Our target was a DNA metabolism protein from Bacteroidota.

Target sequence: MFEIRLQYDGTFDGFLSLVFYAFENKTEPKEIAKPANVSQDLFSEVIEVETHTAKAERVWKGLVNKSSLKNARLISVAFMSELPGIEVLLWRYLKKVFTFPQKDFYQNMLDEDVYQVVQTARKVKKEVHRFHGFVRFQQTADNIWFAPIEPDHDIIPLLVPHFKNRYSGQPWVIYDTRRKYGIYYDTESVSEVFIEYPALDLNTGRLSEKAKGSHEDDYLHLWQQYYNSINIQLRENKKQMTRLMPRRYWKYLPERNR

Starting minibinder: ERERERFRVFSSPNVYVYIRSLDDFDDDDDENFYDYIRFMLNRIIALEKFRASLRSGGVSVDDSSNSALLRFIVALFRR

Predicted complex (target, then binder):
Amino acid sequence: MFEIRLQYDGTFDGFLSLVFYAFENKTEPKEIAKPANVSQDLFSEVIEVETHTAKAERVWKGLVNKSSLKNARLISVAFMSELPGIEVLLWRYLKKVFTFPQKDFYQNMLDEDVYQVVQTARKVKKEVHRFHGFVRFQQTADNIWFAPIEPDHDIIPLLVPHFKNRYSGQPWVIYDTRRKYGIYYDTESVSEVFIEYPALDLNTGRLSEKAKGSHEDDYLHLWQQYYNSINIQLRENKKQMTRLMPRRYWKYLPERNR
Amino acid sequence: ERERERFRVFSSPNVYVYIRSLDDFDDDDDENFYDYIRFMLNRIIALEKFRASLRSGGVSVDDSSNSALLRFIVALFRR
């Protein structure tokens, strides 16, 4: 009984609730995972930590008070990296922040956990910057400009300010095809958008609930076909792409979620 | 229920398009950063709750099914 594995729902409040749980129960997790990533081990225990909004808010406020809003934002950005092991790294970082409060703890780059958190947040911010210059809109027949993307990190929330200001005069969609969500600007406001392709989902006699698992593979396949079509068109305009994210980067991304 | 008021859904035989409003968030305000990030990162749970409400008959599909966005998305998936 020496390896504790914690599971959370994948949300930010779920992660912060898990941090609260680990402090409250004096648990030192070896692994922290989303439901899809939990491995089965005969000699380890997996504890599912329930999300509690009030507990998550207490952790956030405590983080801000014991360090700073800047440090709290750094943690959020690192969390959005979705890199393997990020949750345990952030747990170690947060434990240090709460045990030894310091307003500028993120500047202590001699600490390995600080170094890794800061470098992880930098990776996310670099990807955001690249997509500021790399996103290629294609105009549709209905005058909506569409840009499907496959970022390494969960960057869609961080793209809103730039694109809202830069492309304020036209409606557009930036859609993360791997994470199956995007942002939609209708010339007045920004919204999240989710596109779902059910197998048979209408009153005409389908059971989309039964086929939902097989639908996810179909979704991935359809977006990969569209992505490849766009990639071919972008290859024909190589001069415009010399400073932008290479199209091979798009093909390098995993085809399936594990 | 506040989450349900933020969603609109448009449908065709093969596609659902869900839109979740961000009207209340000022992305330039540091004080709202936590609320914005938790909102965006809760999206999967929020969508699941909305879909459950849709299946139970508590919410109707928006009659704006002729929206330009829906027409574009339907055309994309007609292959």
């Amino acid at each position: 009984m020496f390896e504790i594995r914690l599971q959370y729902d994948g949300t930010f409040d779920g992660f912060l609730s898990l941090v609260f749980y680990a402090f409250e129960n004096k648990t030192e997790p070896k692994e922290i995972a989303k439901p899809a990533n939990v491995s089965q081990d005969l000699f380890s225990e997996v504890i599912e930590v329930e999300t509690h909004t009030a507990k998550a808010e207490r952790v956030w406020k405590g983080l801000v008070n014991k360090s700073s809003l800047k440090n709290a934002r750094l943690i959020s950005v690192a969390f959005m990296s979705e890199l393997p092991g990020i949750e345990v790294l952030l747990w170690r970082y947060l434990k240090k922040v709460f045990t030894f409060p310091q307003k500028d703890f993120y500047q202590n780059m001699l600490d390995e956990d600080v170094y890794q958190v800061v470098q992880t947040a930098r990776k996310v911010k670099k990807e955001v910057h690249r997509f500021h210059g790399f996103v290629r809109f294609q105009q549709t027949a209905d005058n909506i400009w569409f840009a499907p993307i496959e970022p390494d990190h969960d960057i869609i929330p961080l793209l809103v300010p730039h694109f809202k200001n830069r492309y304020s005069g036209q409606p557009w969609v930036i859609y993360d095809t791997r994470r199956k969500y995007g942002i939609y600007y209708d010339t007045e406001s920004v919204s999240e958008v989710f596109i779902e392709y059910p197998a048979l989902d209408l009153n005409t006699g389908r059971l989309s609930e039964k086929a939902k698992g097989s639908h996810e593979d179909d979704y991935l396949h359809l977006w990969q076909q569209y992505y490849n079509s766009i990639n071919i068109q972008l290859r024909e305009n190589k001069k415009q792409m010399t400073r932008l994210m290479p199209r091979r980067y798009w093909k390098y991304l995993p085809e399936r979620n594990r | 229920e506040r989450e349900r008021e933020r969603f609109r859904v448009f449908s065709s035989p093969n596609v659902y398009v869900y839109i979740r409003s961000l009207d209340d968030f000022d992305d330039d305000d540091d004080e709202n950063f936590y609320d914005y990030i938790r909102f965006m990162l809760n999206r999967i749970i929020a969508l699941e709750k909305f879909r459950a409400s849709l299946r139970s008959g508590g919410v109707s599909v928006d009659d704006s099914s002729n929206s330009a966005l829906l027409r574009f998305i339907v055309a994309l998936f007609r292959r």

Every structure and binding effect here was predicted by computer, and none was measured in a laboratory.

The first mutant combined V17Y and R55K. V17, on the binder's second strand, grazed target V193 and F194, while binder R55 had no lasting partner. As far as predicted binding went, the pair was strongly detrimental. Y17 reached target I195, but its strand neighbours Y18 and I19 lost packing against target E196 and Y184. Perhaps the ring crowded the strand. The starting design remained the template, our best design so far.

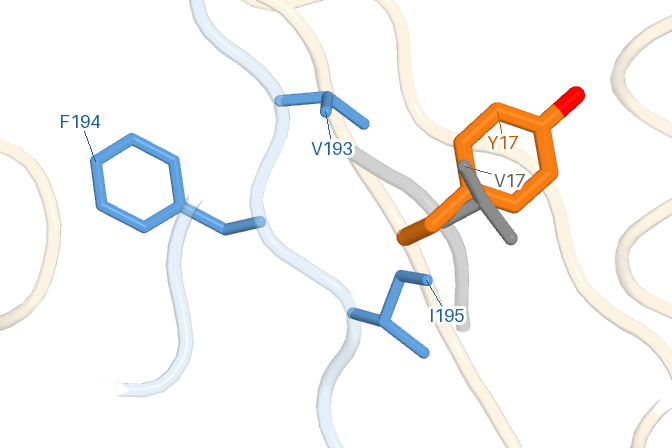
V17Y near target V193, F194 and I195, with the old side chain gray, the new one orange and target residues blue. In every panel, a dashed line is a polar contact in that particular model; the text follows the consensus of the predictions, so the two can differ.

Next came V15L and R43H. Binder V15 rested on target Y197; R43, on the binder's second helix, formed a salt bridge with target D154 and lay against Y181 and F194. The modelled hold was much looser. No reliable pose emerged, though a shorter, mostly uncharged histidine would plausibly fail to keep that bridge.

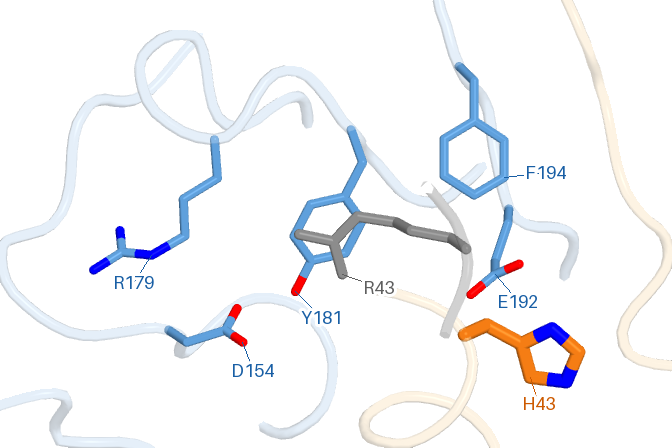
R43H with target D154, Y181 and F194.

V15Y and L22P changed that same valine and a loop leucine lying against target V190 and S191. This mutant showed a large loss in predicted affinity. Y15 still met target Y197, but P22 only brushed target V190. Proline may have distorted the loop, although the two mutations were not separated.

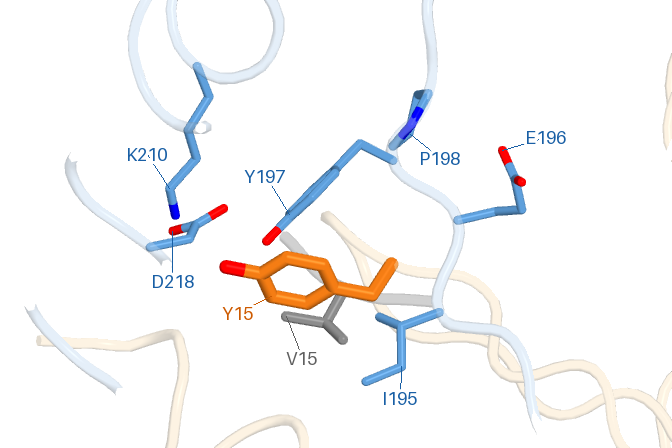
V15Y near target E196, Y197 and P198.

On the binder's third helix, L69F and I73Q replaced a leucine touching target I144 and Y184 and an isoleucine touching target I195. For computed binding, this was highly detrimental. The pose shifted, and neither new residue found a stable partner. This greasy patch probably suited the extra bulk, the polar amide, or both, poorly.

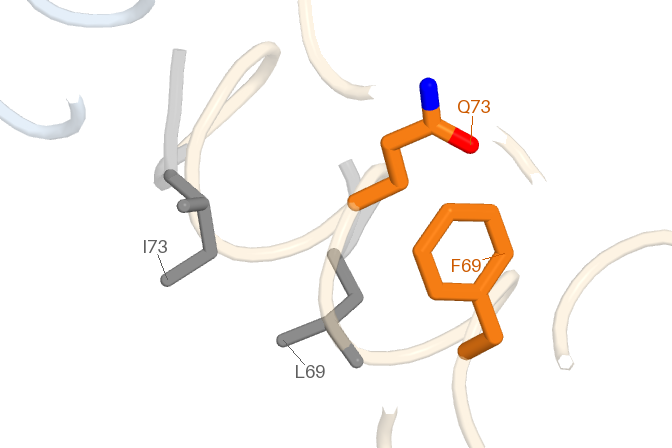
L69F and I73Q, with the old binder laid onto the new pose and no target residue near enough to draw.

Then came Y34T with I73L. Binder Y34 touched target F12, L16 and W60 and hydrogen-bonded to D13, while binder I73 met target I195. The predicted hold was neither tighter nor looser, so the template stayed. T34 found target W60 and L69 and a hydrogen bond to R73, perhaps compensating for the lost ring. L73 preserved the hydrophobic contact.

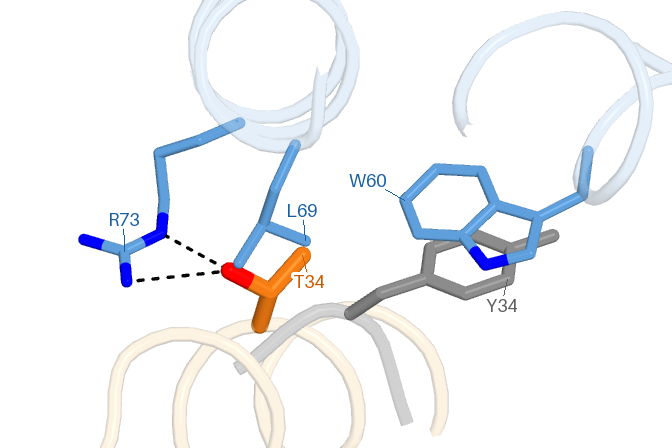
Y34T with target W60, L69 and R73, the old binder laid onto the new pose.

Y34K and I37M altered the same tyrosine and a nearby isoleucine that leaned on target M80. The result was a steep loss in computed affinity. With no dependable pose, contacts could not explain it. Since threonine had been tolerated, losing the ring seemed a less likely cause than placing a positive charge near target R73 or reshaping binder position 37.

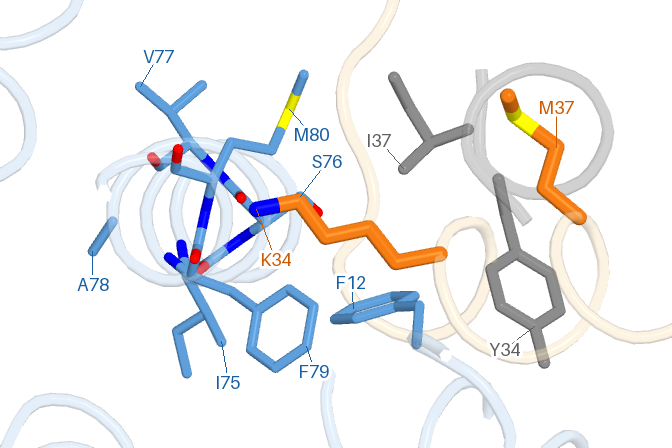
Y34K and I37M laid onto the earlier design's pose, near target F12, S76 and M80.

The next mutant carried Y16T and D27F. Binder Y16 paired backbone to backbone with target E196, and D27, in the binder's loop, sat against target P161. In terms of predicted binding, the pair was beneficial, and this became the template. T16 kept the backbone pairing and added a hydrogen bond to the backbone of target L200, while F27 settled on target V160. Threonine's preference for strands or the new hydrophobic contact may have helped, but neither mutation was tested alone.

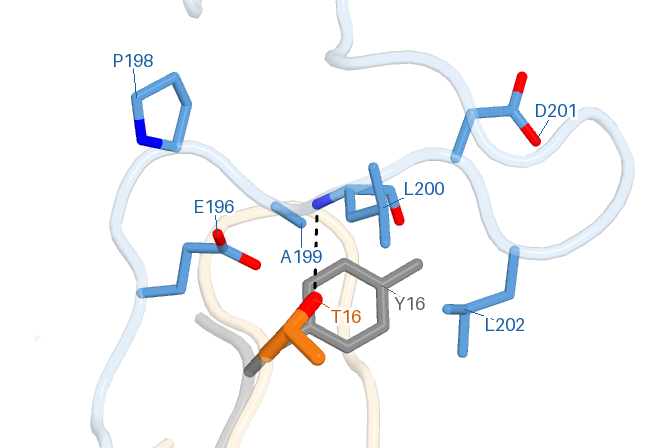
Y16T near target E196, L200 and L202.

M40I and R51K both fell on the second helix, where the methionine touched target P157, Y181 and E192 and the arginine formed a salt bridge with target E196. The modelled grip was about the same, and neither was kept. Both replacements retained those partners, suggesting that hydrophobic character and positive charge mattered more than exact shape.

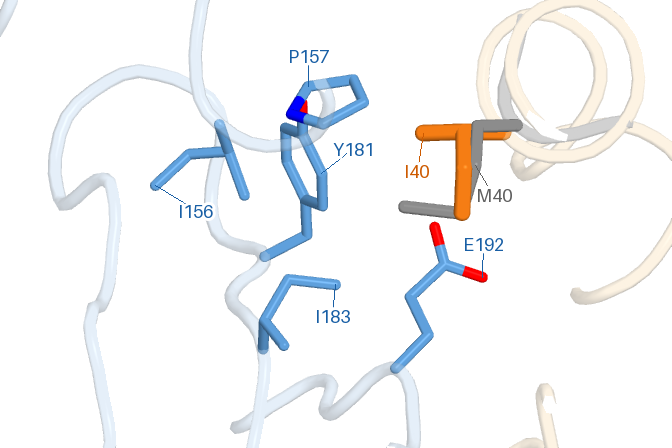
M40I among target P157, Y181 and E192.

Y36F came with I73V. Binder Y36 lay on target P157 and hydrogen-bonded to its backbone; binder I73 touched target I195. Predicted affinity was essentially unchanged, and the template stood. F36 lost the hydrogen bond but contacted target P157 and V160, and V73 still reached target I195. The hydroxyl appeared dispensable.

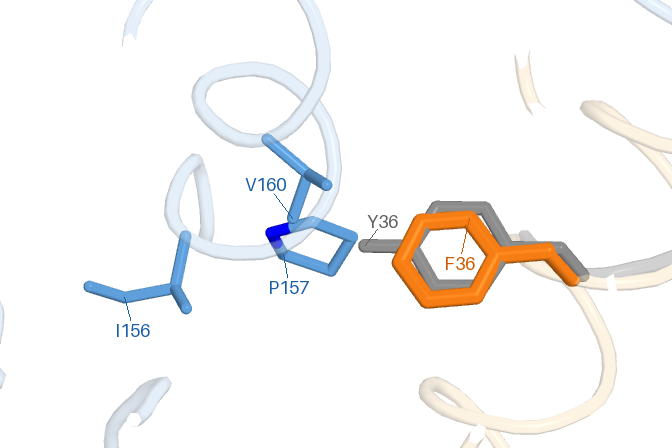
Y36F beside target I156, P157 and V160.

V9I and Y34W followed. In this template, binder V9 skimmed target L202, and binder Y34 rested on target R73. As far as modelled binding went, the pair was neutral and was left behind. I9 stayed peripheral, while W34 covered target R73 and V77. A larger ring apparently offered little extra.

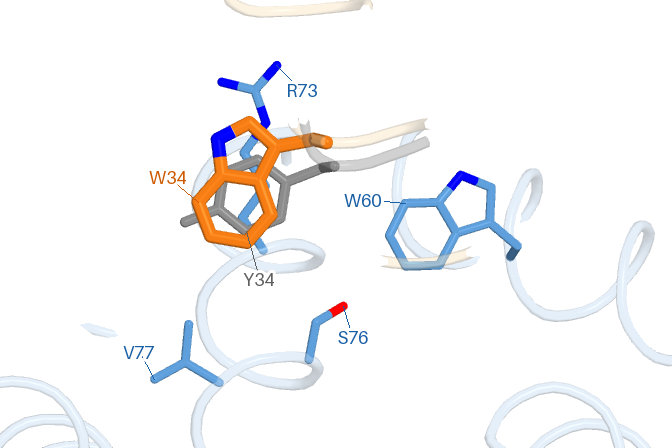
Y34W near target W60, R73 and V77.

Next were L41Y and R55Y. Binder L41 touched target F12 and M80 and shared a backbone hydrogen bond with F12; binder R55 now lay against target G205. The computed hold neither tightened nor loosened, leaving the template in place. Y41 added contacts, including a hydrogen bond to target D154, and Y55 met target T204 and G205. Losses elsewhere, such as binder S11 leaving target L202, may have offset these additions.

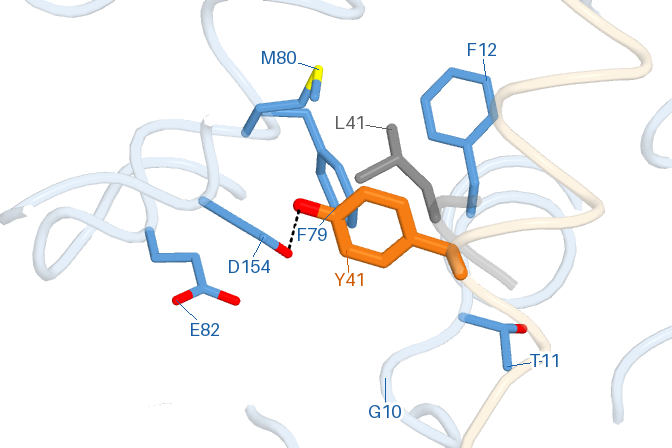
L41Y among target F12, F79, M80 and D154.

F27N and N42S replaced the loop ring on target V160 and an asparagine that hydrogen-bonded to target F12 and D13. The mutant showed no real change in predicted affinity and was not adopted. N27 had no persistent contact and S42 only grazed target T11, but binder D26 gained a salt bridge with target K164. Either such rearrangements compensated, or the old contacts contributed little.

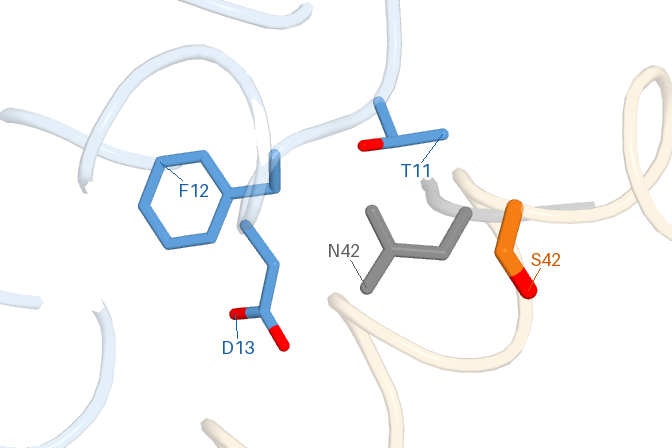
N42S beside target T11, F12 and D13.

Then came S21V and F72A. Binder S21 brushed target S191, while F72, on the binder's third helix, pressed against target T140, F146 and Y226. For predicted binding, the pair was beneficial, and both mutations entered the template. V21 made only glancing contact. A72 sat against target A141 and I144, and binder L76 took over target T140 and F146. Removing the ring may have let the helix settle better, though valine's liking for strands could also have contributed.

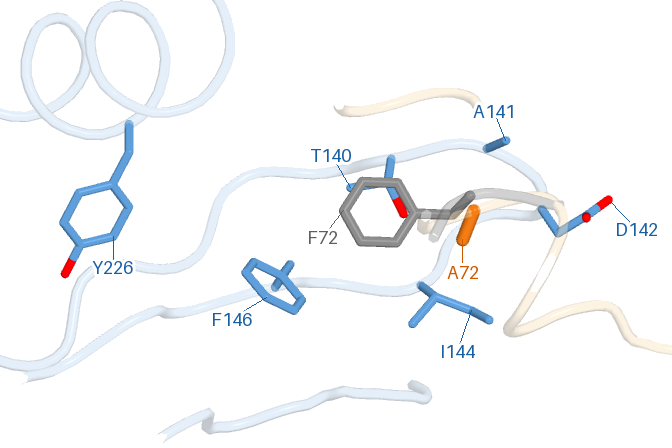
F72A with target T140, A141, I144 and F146.

N14E and F33Y changed a loop asparagine that skimmed target E196, Y197 and P198, and a helix ring lying on target L158 and P161. The expected hold was much the same, so the template remained. E14 made a backbone hydrogen bond with target A199. Y33 moved to target W60 and R73 and hydrogen-bonded to S76, seemingly an even trade.

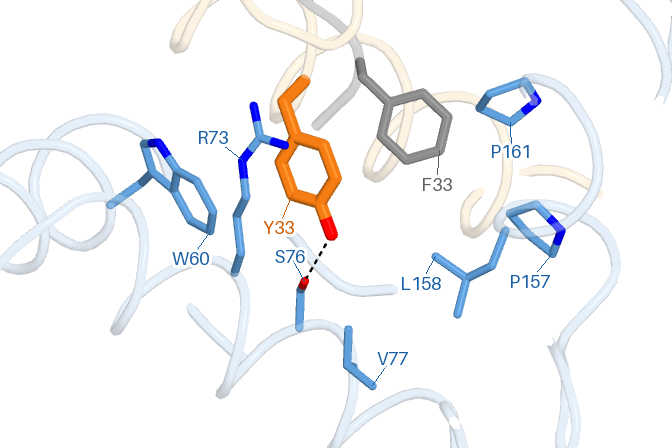
F33Y with target W60, R73, S76, L158 and P161.

V17I was paired with M40I. The valine lightly touched target V193 and F194, and the methionine met target P157, Y181 and E192. Computed affinity showed neither gain nor loss, and the pair was dropped. I40 kept its partners. I17 reached target I195, as tyrosine had, suggesting that this contact decided little and that a compact side chain was easier to accommodate.

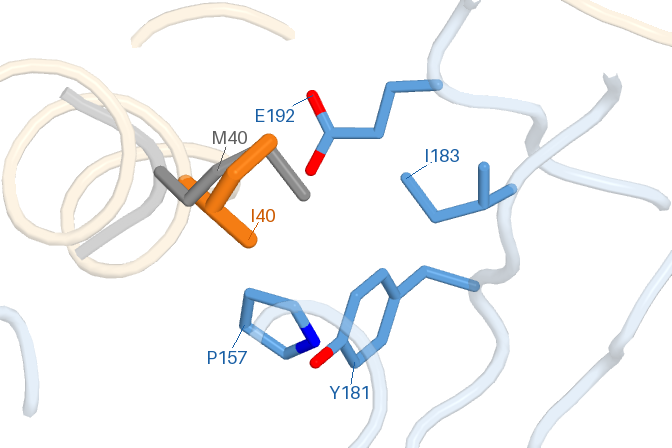
M40I near target P157, Y181, I183 and E192.

I45R and R51K replaced an isoleucine against target D9 and T11 and the arginine bridging to target E196. As for predicted binding, the pair was neutral and was not retained. R45 touched target T51 instead, forming no salt bridge with target D9, while K51 kept its bridge. Binder position 45 seemed permissive.

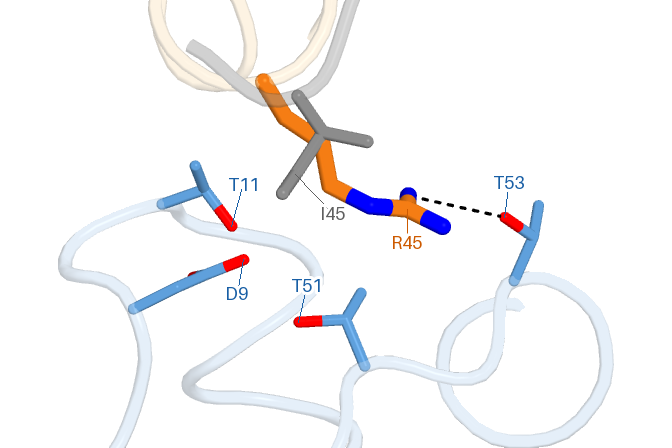
I45R near target D9, T11 and T51.

The best design overall carried Y16T, S21V, D27F and F72A, and was predicted to bind better than the start.

Final sequence: ERERERFRVFSSPNVTVYIRVLDDFDFDDDENFYDYIRFMLNRIIALEKFRASLRSGGVSVDDSSNSALLRAIVALFRR

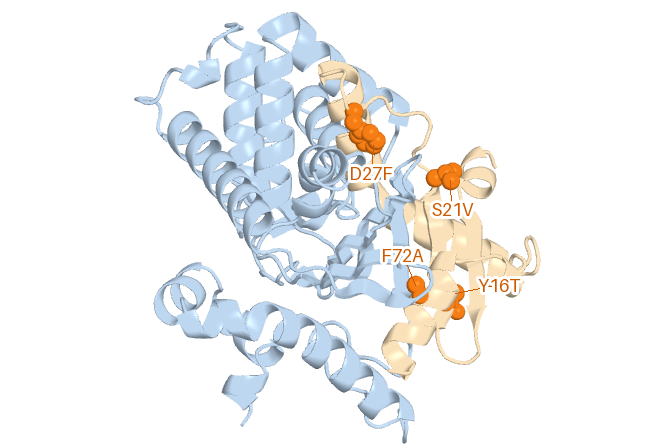
The final complex, with the target pale blue, the binder pale orange and the side chains that differ from the start as orange spheres.

So what did this target want? The predictions favored a binder strand whose positions 16, 18 and 20 paired with the backbone of target E196, F194 and E192, followed by binder L22 against target V190. Strand-friendly threonine at 16 and valine at 21 each belonged to an improved pair. So did phenylalanine at 27, although it later appeared replaceable.

Along the second helix, they favored hydrophobic side chains at 36, 37, 40 and 41 against target P157, M80 and F12. Complementary charges surrounded these: binder D30 met target R73, and binder R38, R43 and R51 met target D13 and E57, D154, and E196, respectively, with lysine also serving at 51. On the third helix, the favored arrangement was a small residue at 72 amid aliphatic ones at 69, 73 and 76, covering target I144, F146 and I195.

The predictions argued against V17Y with R55K, V15L with R43H, V15Y with L22P, L69F with I73Q, and Y34K with I37M, though no single mutation could take the blame. Nor did they reward bulk for its own sake: mutants with bigger side chains at binder positions 34 or 41 reached more of the target without a predicted gain in affinity.